Designing a minibinder against the mitochondrial 10 kDa heat shock protein

The chemical problem at this site is that oily and charged side chains lie close together, spread across strands, loops and a short helix. Any binder has to displace water from that mixed surface, which is favorable for hydrophobic groups and costly for charges. The target is the mitochondrial 10 kDa heat shock protein of amniotes, the co-chaperonin of Hsp60, and the starting design is a helical minibinder of 77 residues.

Target sequence: MAGKAFRKFLPLFDRVLVERNAAETVTKGGIMLPEKSQGKVLQATVVAVGSGSKGKDGEIQPVSVQVGDKVLLPEYGGTKVVLDDKDYFLFRDGDILGKYVD

Starting binder: SREEMRREYYIALKLMRALRKENLKEVREMKDKRERREMRREVNRSFREALRESREEYEEEGLEDVVEEVEEEIRNQ

Modelled complex:
């Protein structure tokens, strides 16, 4: 997808680049999942991460997620990166609601 | 496929350009002039290096024309 180029050119500081799934509103059983009943959270996959934020003492605080993580995003916030066929967003690490762990 | 690899390069290049722009915005907000200058140099150096490596990867697969087509298309946007 983003290829090797993304591994070598990263967001600065605590920014995280994610690819938002065009959420399926239909389950495998064909049942629609209303957005209001799920709260307005969006699922995305982390594509690139920054090195972390610089603290007041100059020490780097690393981000909490890594490439490949599935994360939950708020409906608002982030910076959309406009592309033809996919939604990419830049979020600060602290604005990410959570992540799935395997 | 050739079409899939073309789309992947297009997406990657647009994302790298958007990331560079956002990274430079963060750099401009840095307060220390020496650190700001050094970080600006690093952002630009990293961008050029990543772009060079992406071009080389595609050219090794015989897709130099894809690289040229995509880069020209993005330049004309």
């Amino acid at each position: 997808m983003a290829g090797k180029a993304f591994r070598k050119f990263l967001p600065l500081f605590d920014r995280v680049l994610v690819e938002r799934n065009a959420a399926e509103t239909v389950t495998k059983g064909g049942i629609m999942l209303p957005e209001k009943s799920q709260g307005k959270v969006l699922q995305a996959t982390v594509v690139a991460v920054g090195s972390g934020s610089k603290g007041k003492d100059g020490e780097i605080q690393p981000v909490s997620v890594q490439v490949g993580d599935k994360v939950l995003l708020p409906e608002y916030g982030g910076t959309k990166v406009v592309l033809d066929d996919k939604d990419y967003f830049l979020f600060r690490d602290g604005d990410i609601l959570g992540k799935y762990v395997d | 496929s050739r079409e899939e690899m073309r789309r992947e390069y297009y997406i990657a290049l647009k994302l790298m350009r958007a990331l560079r722009k956002e990274n430079l915005k963060e750099v401009r907000e840095m307060k220390d002039k020496r650190e700001r200058r050094e970080m600006r140099r690093e952002v630009n150096r990293s961008f050029r290096e990543a772009l060079r490596e992406s071009r080389e990867e595609y050219e090794e697969e015989g897709l130099e024309d894809v690289v040229e087509e995509v880069e020209e298309e993005i330049r004309n946007q």

All structures and binding effects here come from computation rather than measurement. Each variant is built on the current lead and compared with it. Target residues are always labelled as such, and all others belong to the binder.

1. Glu8 to Val and Leu15 to Phe, both in helix 1, give a poorer predicted binder. Neither the starting design nor this variant has a reliable placement on the target, so there are no contacts to explain the loss.

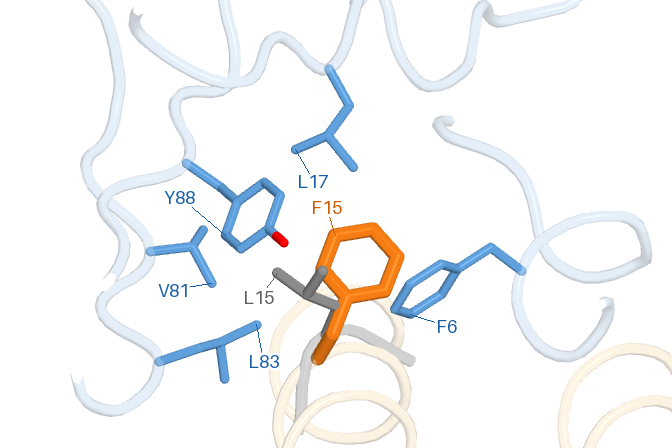
Leu15 to Phe near target Phe6, Leu83 and Tyr88, with the old side chain in gray, the new one in orange and target residues in blue. In every panel, a dashed line is a polar contact in that particular model; the description keeps to bonds found in a majority of the models.

2. Ile11 to Ser, in helix 1, leaves predicted binding about the same. A hydrophobic side chain becomes small and polar, but with the binding mode unresolved, this says little about what the position needs.

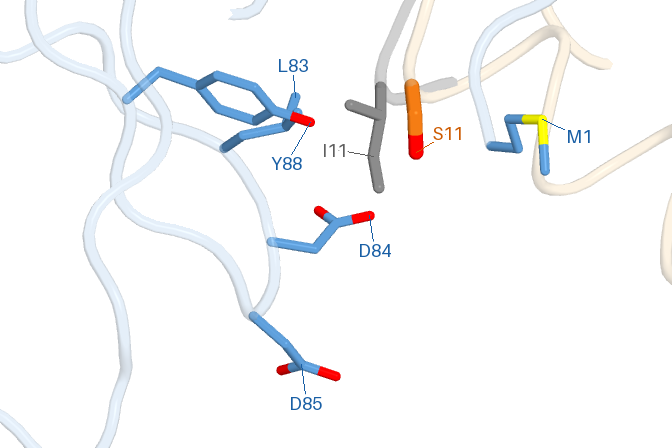
Ile11 to Ser, with target Met1, Leu83, Asp84 and Tyr88.

3. Glu26 to Trp in helix 1, with Phe47 to Ile and Glu57 to Gln in helix 2, is expected to reduce affinity. Two negative charges go and aromatic bulk moves between helices. The binder still lacks a defined position, and no single mutation can be blamed.

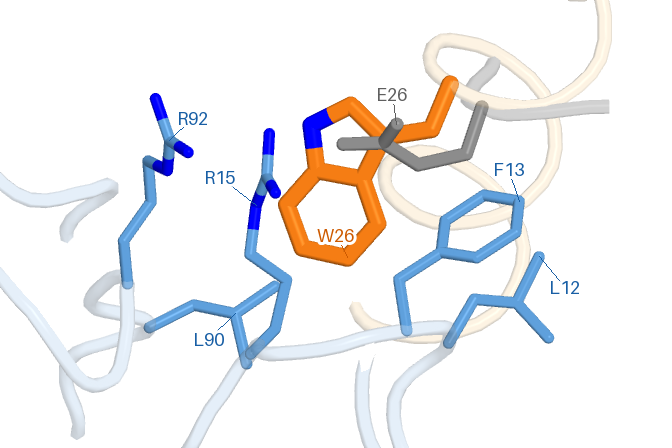
Glu26 to Trp, with target Leu12, Phe13, Arg15 and Arg92.

4. Arg7 to Lys and Glu26 to Gln in helix 1, plus Ser54 to Ala in helix 2, make no real difference to predicted affinity. These fairly conservative changes leave the docking as uncertain as before.

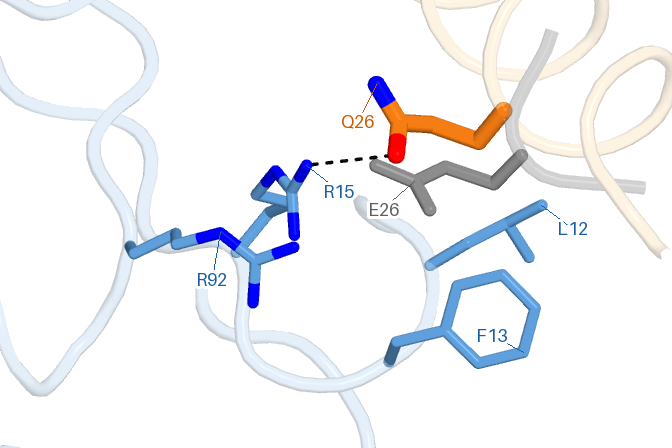
Glu26 to Gln beside target Leu12, Phe13, Arg15 and Arg92.

5. With Asn23 to Asp, Glu26 to Leu and Val27 to Glu, predicted binding is weaker. Negative charge is redistributed along helix 1, but there is no trustworthy complex in which to trace the effect. The starting design remains the current lead.

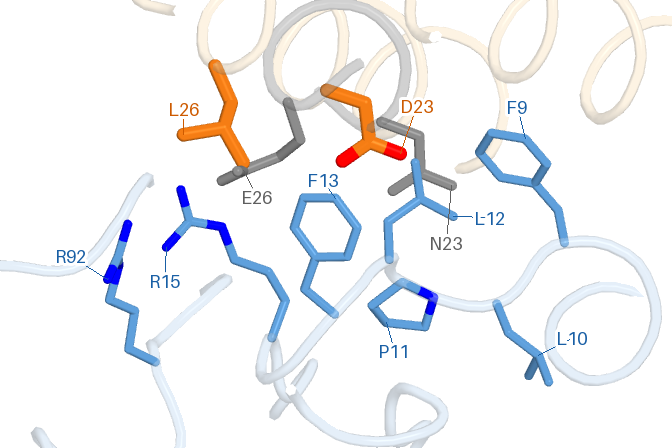
Asn23 to Asp and Glu26 to Leu, with target Phe9 through Phe13, Arg15 and Arg92.

6. Ala18 to Val and Glu22 to Asp, a turn apart on helix 1, are expected to enhance affinity greatly. The binder now takes up a well-defined position. Val18 rests against target Val81, while Asp22 forms a salt bridge with target Arg15 and touches target Leu90, all strand residues. Valine plausibly supplies hydrophobic surface that alanine lacks, and the shorter acid may hold its charge at a better distance from the arginine. Neither mutation is tested alone, so the credit belongs to the pair, and both are carried forward.

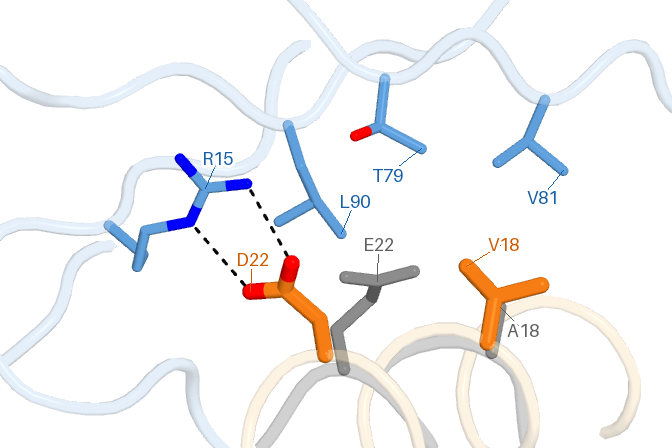
Ala18 to Val and Glu22 to Asp, with target Arg15, Val81 and Leu90.

7. Arg7 to Lys and Arg17 to Gln in helix 1, together with Glu53 to Asp in helix 2, make a better predicted binder. Lys7 keeps the salt bridge to target Asp84 but loses arginine's hydrogen bond to that residue's backbone. Position 17 has no lasting target contact in either form. Where Glu53 only grazes target Lys8, Asp53 lies against it and forms a salt bridge. Elsewhere, Glu57 gains contact with target Lys4, and Leu19 loses contact with target Leu10. Better pairing with the lysines of the target's helix is a likely explanation, though no mutation is isolated. All three join the current lead.

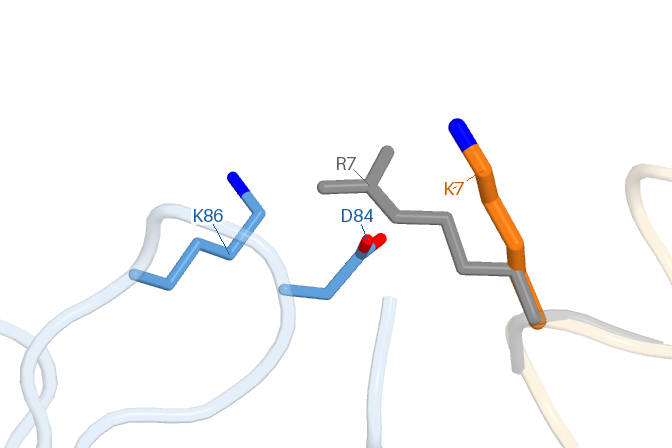
Arg7 to Lys, with target Asp84 and Lys86.

8. Leu15 to Ile makes predicted binding much weaker. From helix 1, Leu15 nestles among target Phe6, Leu83 and Tyr88, whereas the isoleucine variant has no reliable binding mode. The two residues are isomers, so shape appears to matter: isoleucine branches next to the backbone and may fit this hydrophobic cluster poorly.

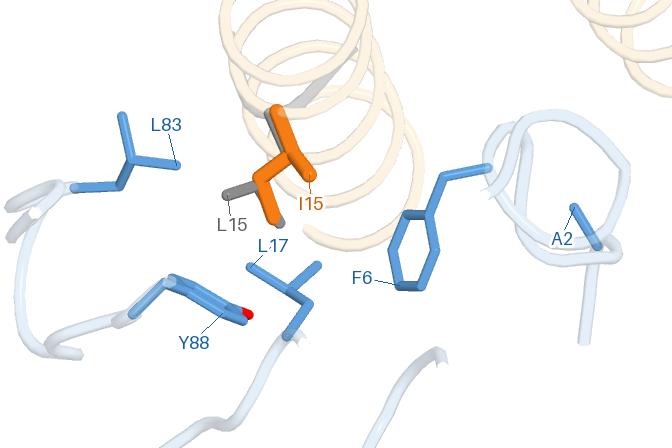
Leu15 to Ile among target Phe6, Leu17, Leu83 and Tyr88.

9. Glu8 to Trp and Arg20 to Ile in helix 1, with Glu57 to Lys in helix 2, yield a far poorer predicted binder. In the current lead, Glu8 brushes target Met1, Arg20 lies against target Phe9, and Glu57 forms a salt bridge with target Lys4. The variant loses its defined placement. Putting a positive charge opposite a lysine could contribute, as could either of the other changes.

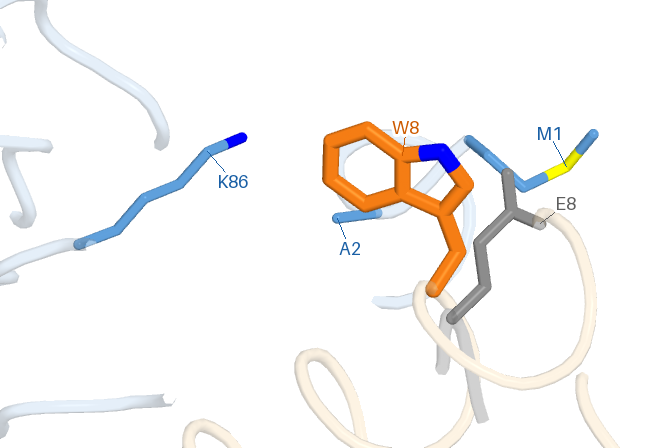
Glu8 to Trp, with target Met1, Ala2 and Lys86.

10. Leu19 to Phe in helix 1 and Ser46 to Asn in helix 2 are expected to reduce affinity sharply. Leu19 fits among target Phe6, Phe9, Pro11 and Leu90, and Ser46 also touches target Phe9. With both enlarged, the docking becomes uncertain, which suggests crowding at one or both positions.

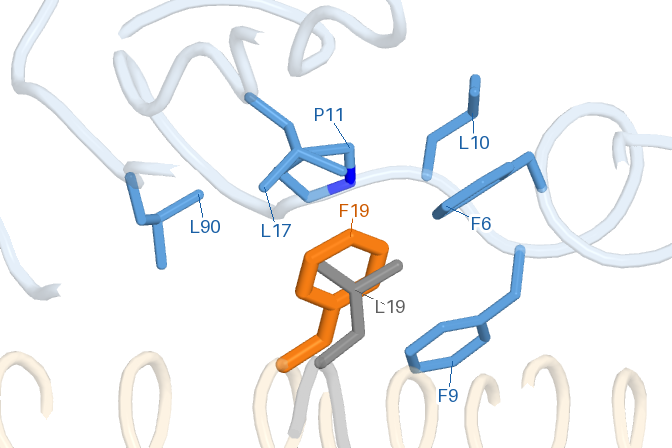
Leu19 to Phe among target Phe6, Phe9, Pro11 and Leu90.

11. After Leu15 to Glu in helix 1 and Val43 to Ile in helix 2, predicted binding is far weaker. No dependable complex remains. A carboxylate is probably costly in the hydrophobic cluster that Leu15 occupies. However, Val43 sits against target Phe9 and Leu12, so added bulk there may also matter.

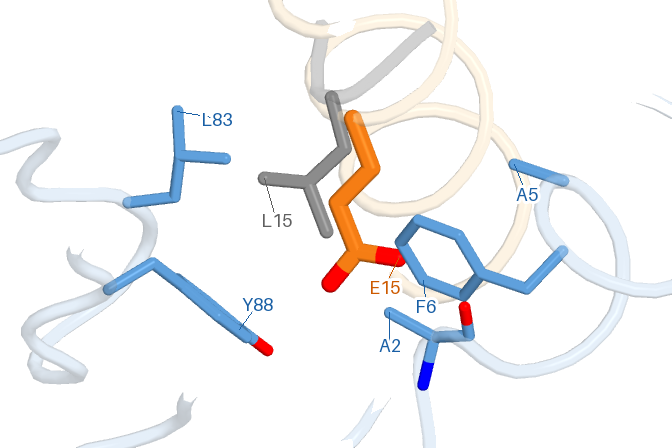
Leu15 to Glu, overlaid on the earlier design's pose, with target Phe6, Leu83 and Tyr88.

12. Glu26 to Gln in helix 1 and Ala50 to Ser in helix 2 leave predicted affinity essentially unchanged. Gln26 keeps the contacts with target Phe13 and Arg15, giving up a salt bridge to target Arg92 but also removing a like charge near target Asp14. Those effects may cancel. Ser50 rests on target Lys8, whereas alanine only skims target Lys8 and Phe9. Neither mutation is kept.

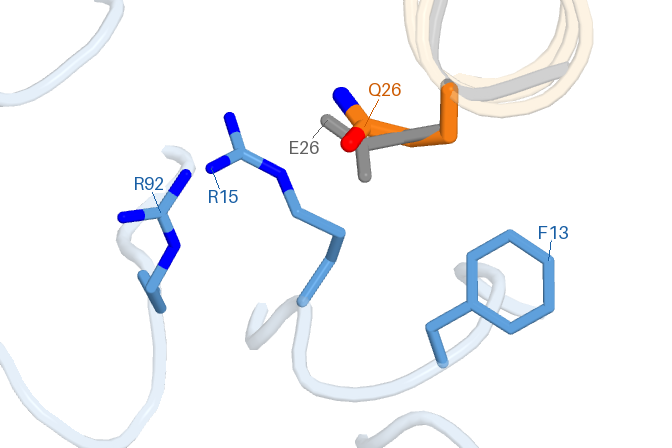
Glu26 to Gln, with target Phe13, Arg15 and Arg92.

13. Ser54 to Ala, in helix 2, is neutral for predicted binding. Serine has no persistent target contact and alanine only just reaches target Ala5, probably burying too little surface to matter. The current lead keeps its serine.

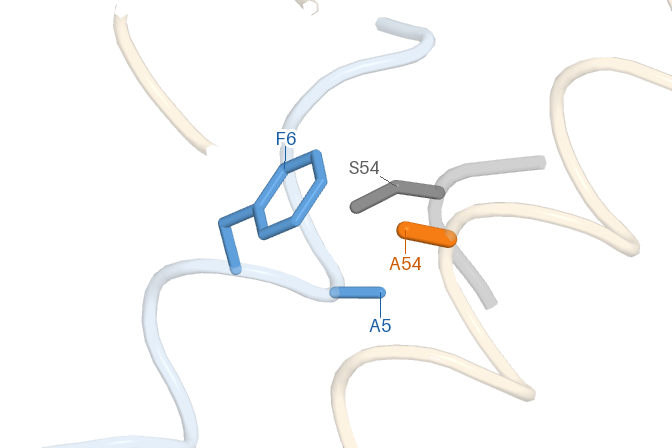
Ser54 to Ala, with target Ala5 and Phe6.

14. Ser46 to Ile, in helix 2, produces a much poorer predicted binder. Both side chains touch target Phe9, so the contacts alone do not explain the drop. One possibility is that the space beside the ring suits only a small residue, which would also fit the asparagine in variant 10.

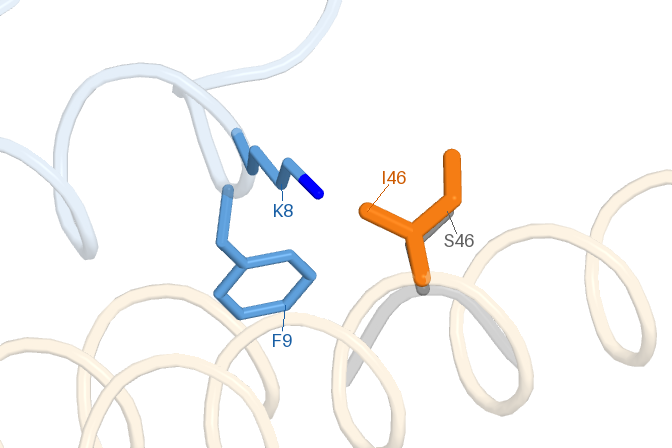
Ser46 to Ile, with target Lys8 and Phe9.

15. Lys14 to Phe, in helix 1, is expected to reduce affinity substantially. Lysine lies along target Leu83, and phenylalanine keeps that contact while also reaching target Val81. The contacts offer no clear reason for the loss, though lysine's flexibility or charge may be useful here. Extra hydrophobic contact does not guarantee a better prediction.

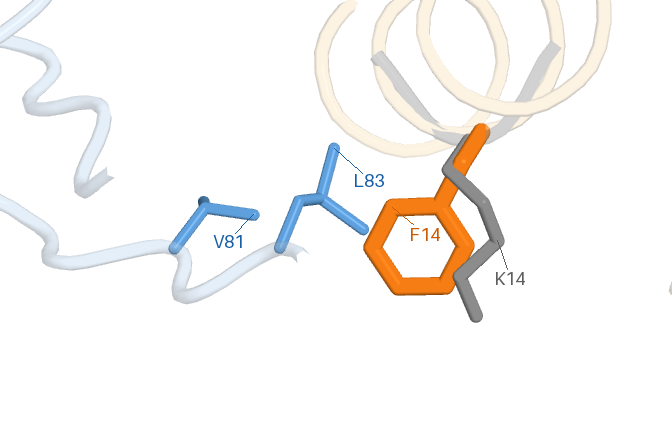
Lys14 to Phe, with target Val81 and Leu83.

16. With Arg20 to Lys and Asp22 to Tyr in helix 1, plus Ser46 to Leu in helix 2, predicted binding is much weaker. The binder no longer settles in a clear position. Tyrosine cannot replace the salt bridge from Asp22 to target Arg15, and the other mutations both alter residues that touch target Phe9. Any of these could be responsible.

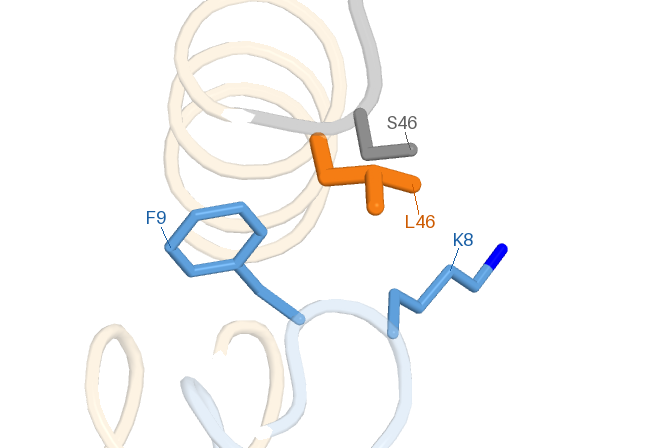
Ser46 to Leu, overlaid on the earlier design's pose, with target Lys8 and Phe9.

17. Glu61 to Ala, in helix 2, makes predicted binding stronger. Neither residue has a steady contact with the target, and Glu57 stops packing against target Lys4, so the interface does not explain the gain. Alanine may help indirectly, by favoring the helix or easing repulsion in an acidic stretch of the binder. The mutation is kept.

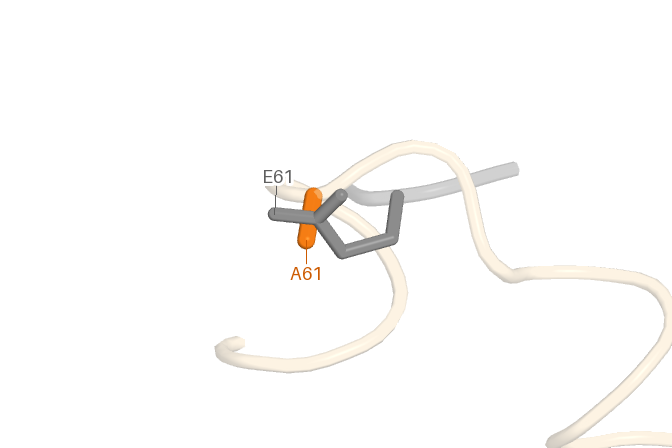
Glu61 to Ala, with no target residue near enough to be drawn.

The best design overall is variant 17, a far better predicted binder than the start, with a confidently modelled interface. It carries Arg7 to Lys, Arg17 to Gln, Ala18 to Val, Glu22 to Asp, Glu53 to Asp and Glu61 to Ala.

Final binder: SREEMRKEYYIALKLMQVLRKDNLKEVREMKDKRERREMRREVNRSFREALRDSREEYEEAGLEDVVEEVEEEIRNQ

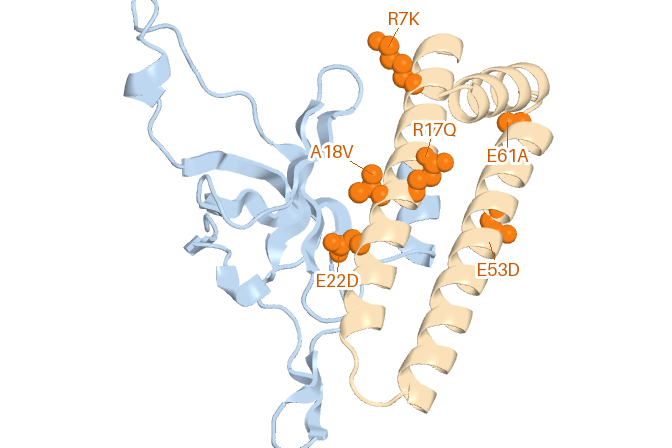
The whole final complex, with the target in pale blue, the binder in pale orange and side chains that differ from the start as orange spheres.

For this target, the predictions favor a closely fitted aliphatic face on helix 1. Leu15 and Leu19 form its center, between them covering target Phe6, Phe9, Pro11, Leu83, Tyr88 and Leu90, with Ile11 and Val18 alongside. Target Phe9 is further enclosed by Met16, Arg20, Val43, Ser46 and Phe47, so both helices contribute.

Around that core, the favored design has short acids facing positive charges: Asp22 opposite target Arg15, and Asp53 opposite target Lys8, although each arrives with other mutations. Asn23 supplies hydrogen bonds to the backbone of target Leu10 and Leu12. Position 26 appears to accept glutamate or glutamine, and away from the interface alanine is preferred to glutamate at 61.

The clearest things to avoid, each tested alone, are isoleucine at 15 or 46 and phenylalanine at 14. Combined mutations also argue, less directly, against a charge at 15, an aromatic ring at 19 and losing the acid at 22. Overall, the predictions favor matching shape and placing charges well over adding hydrophobic bulk.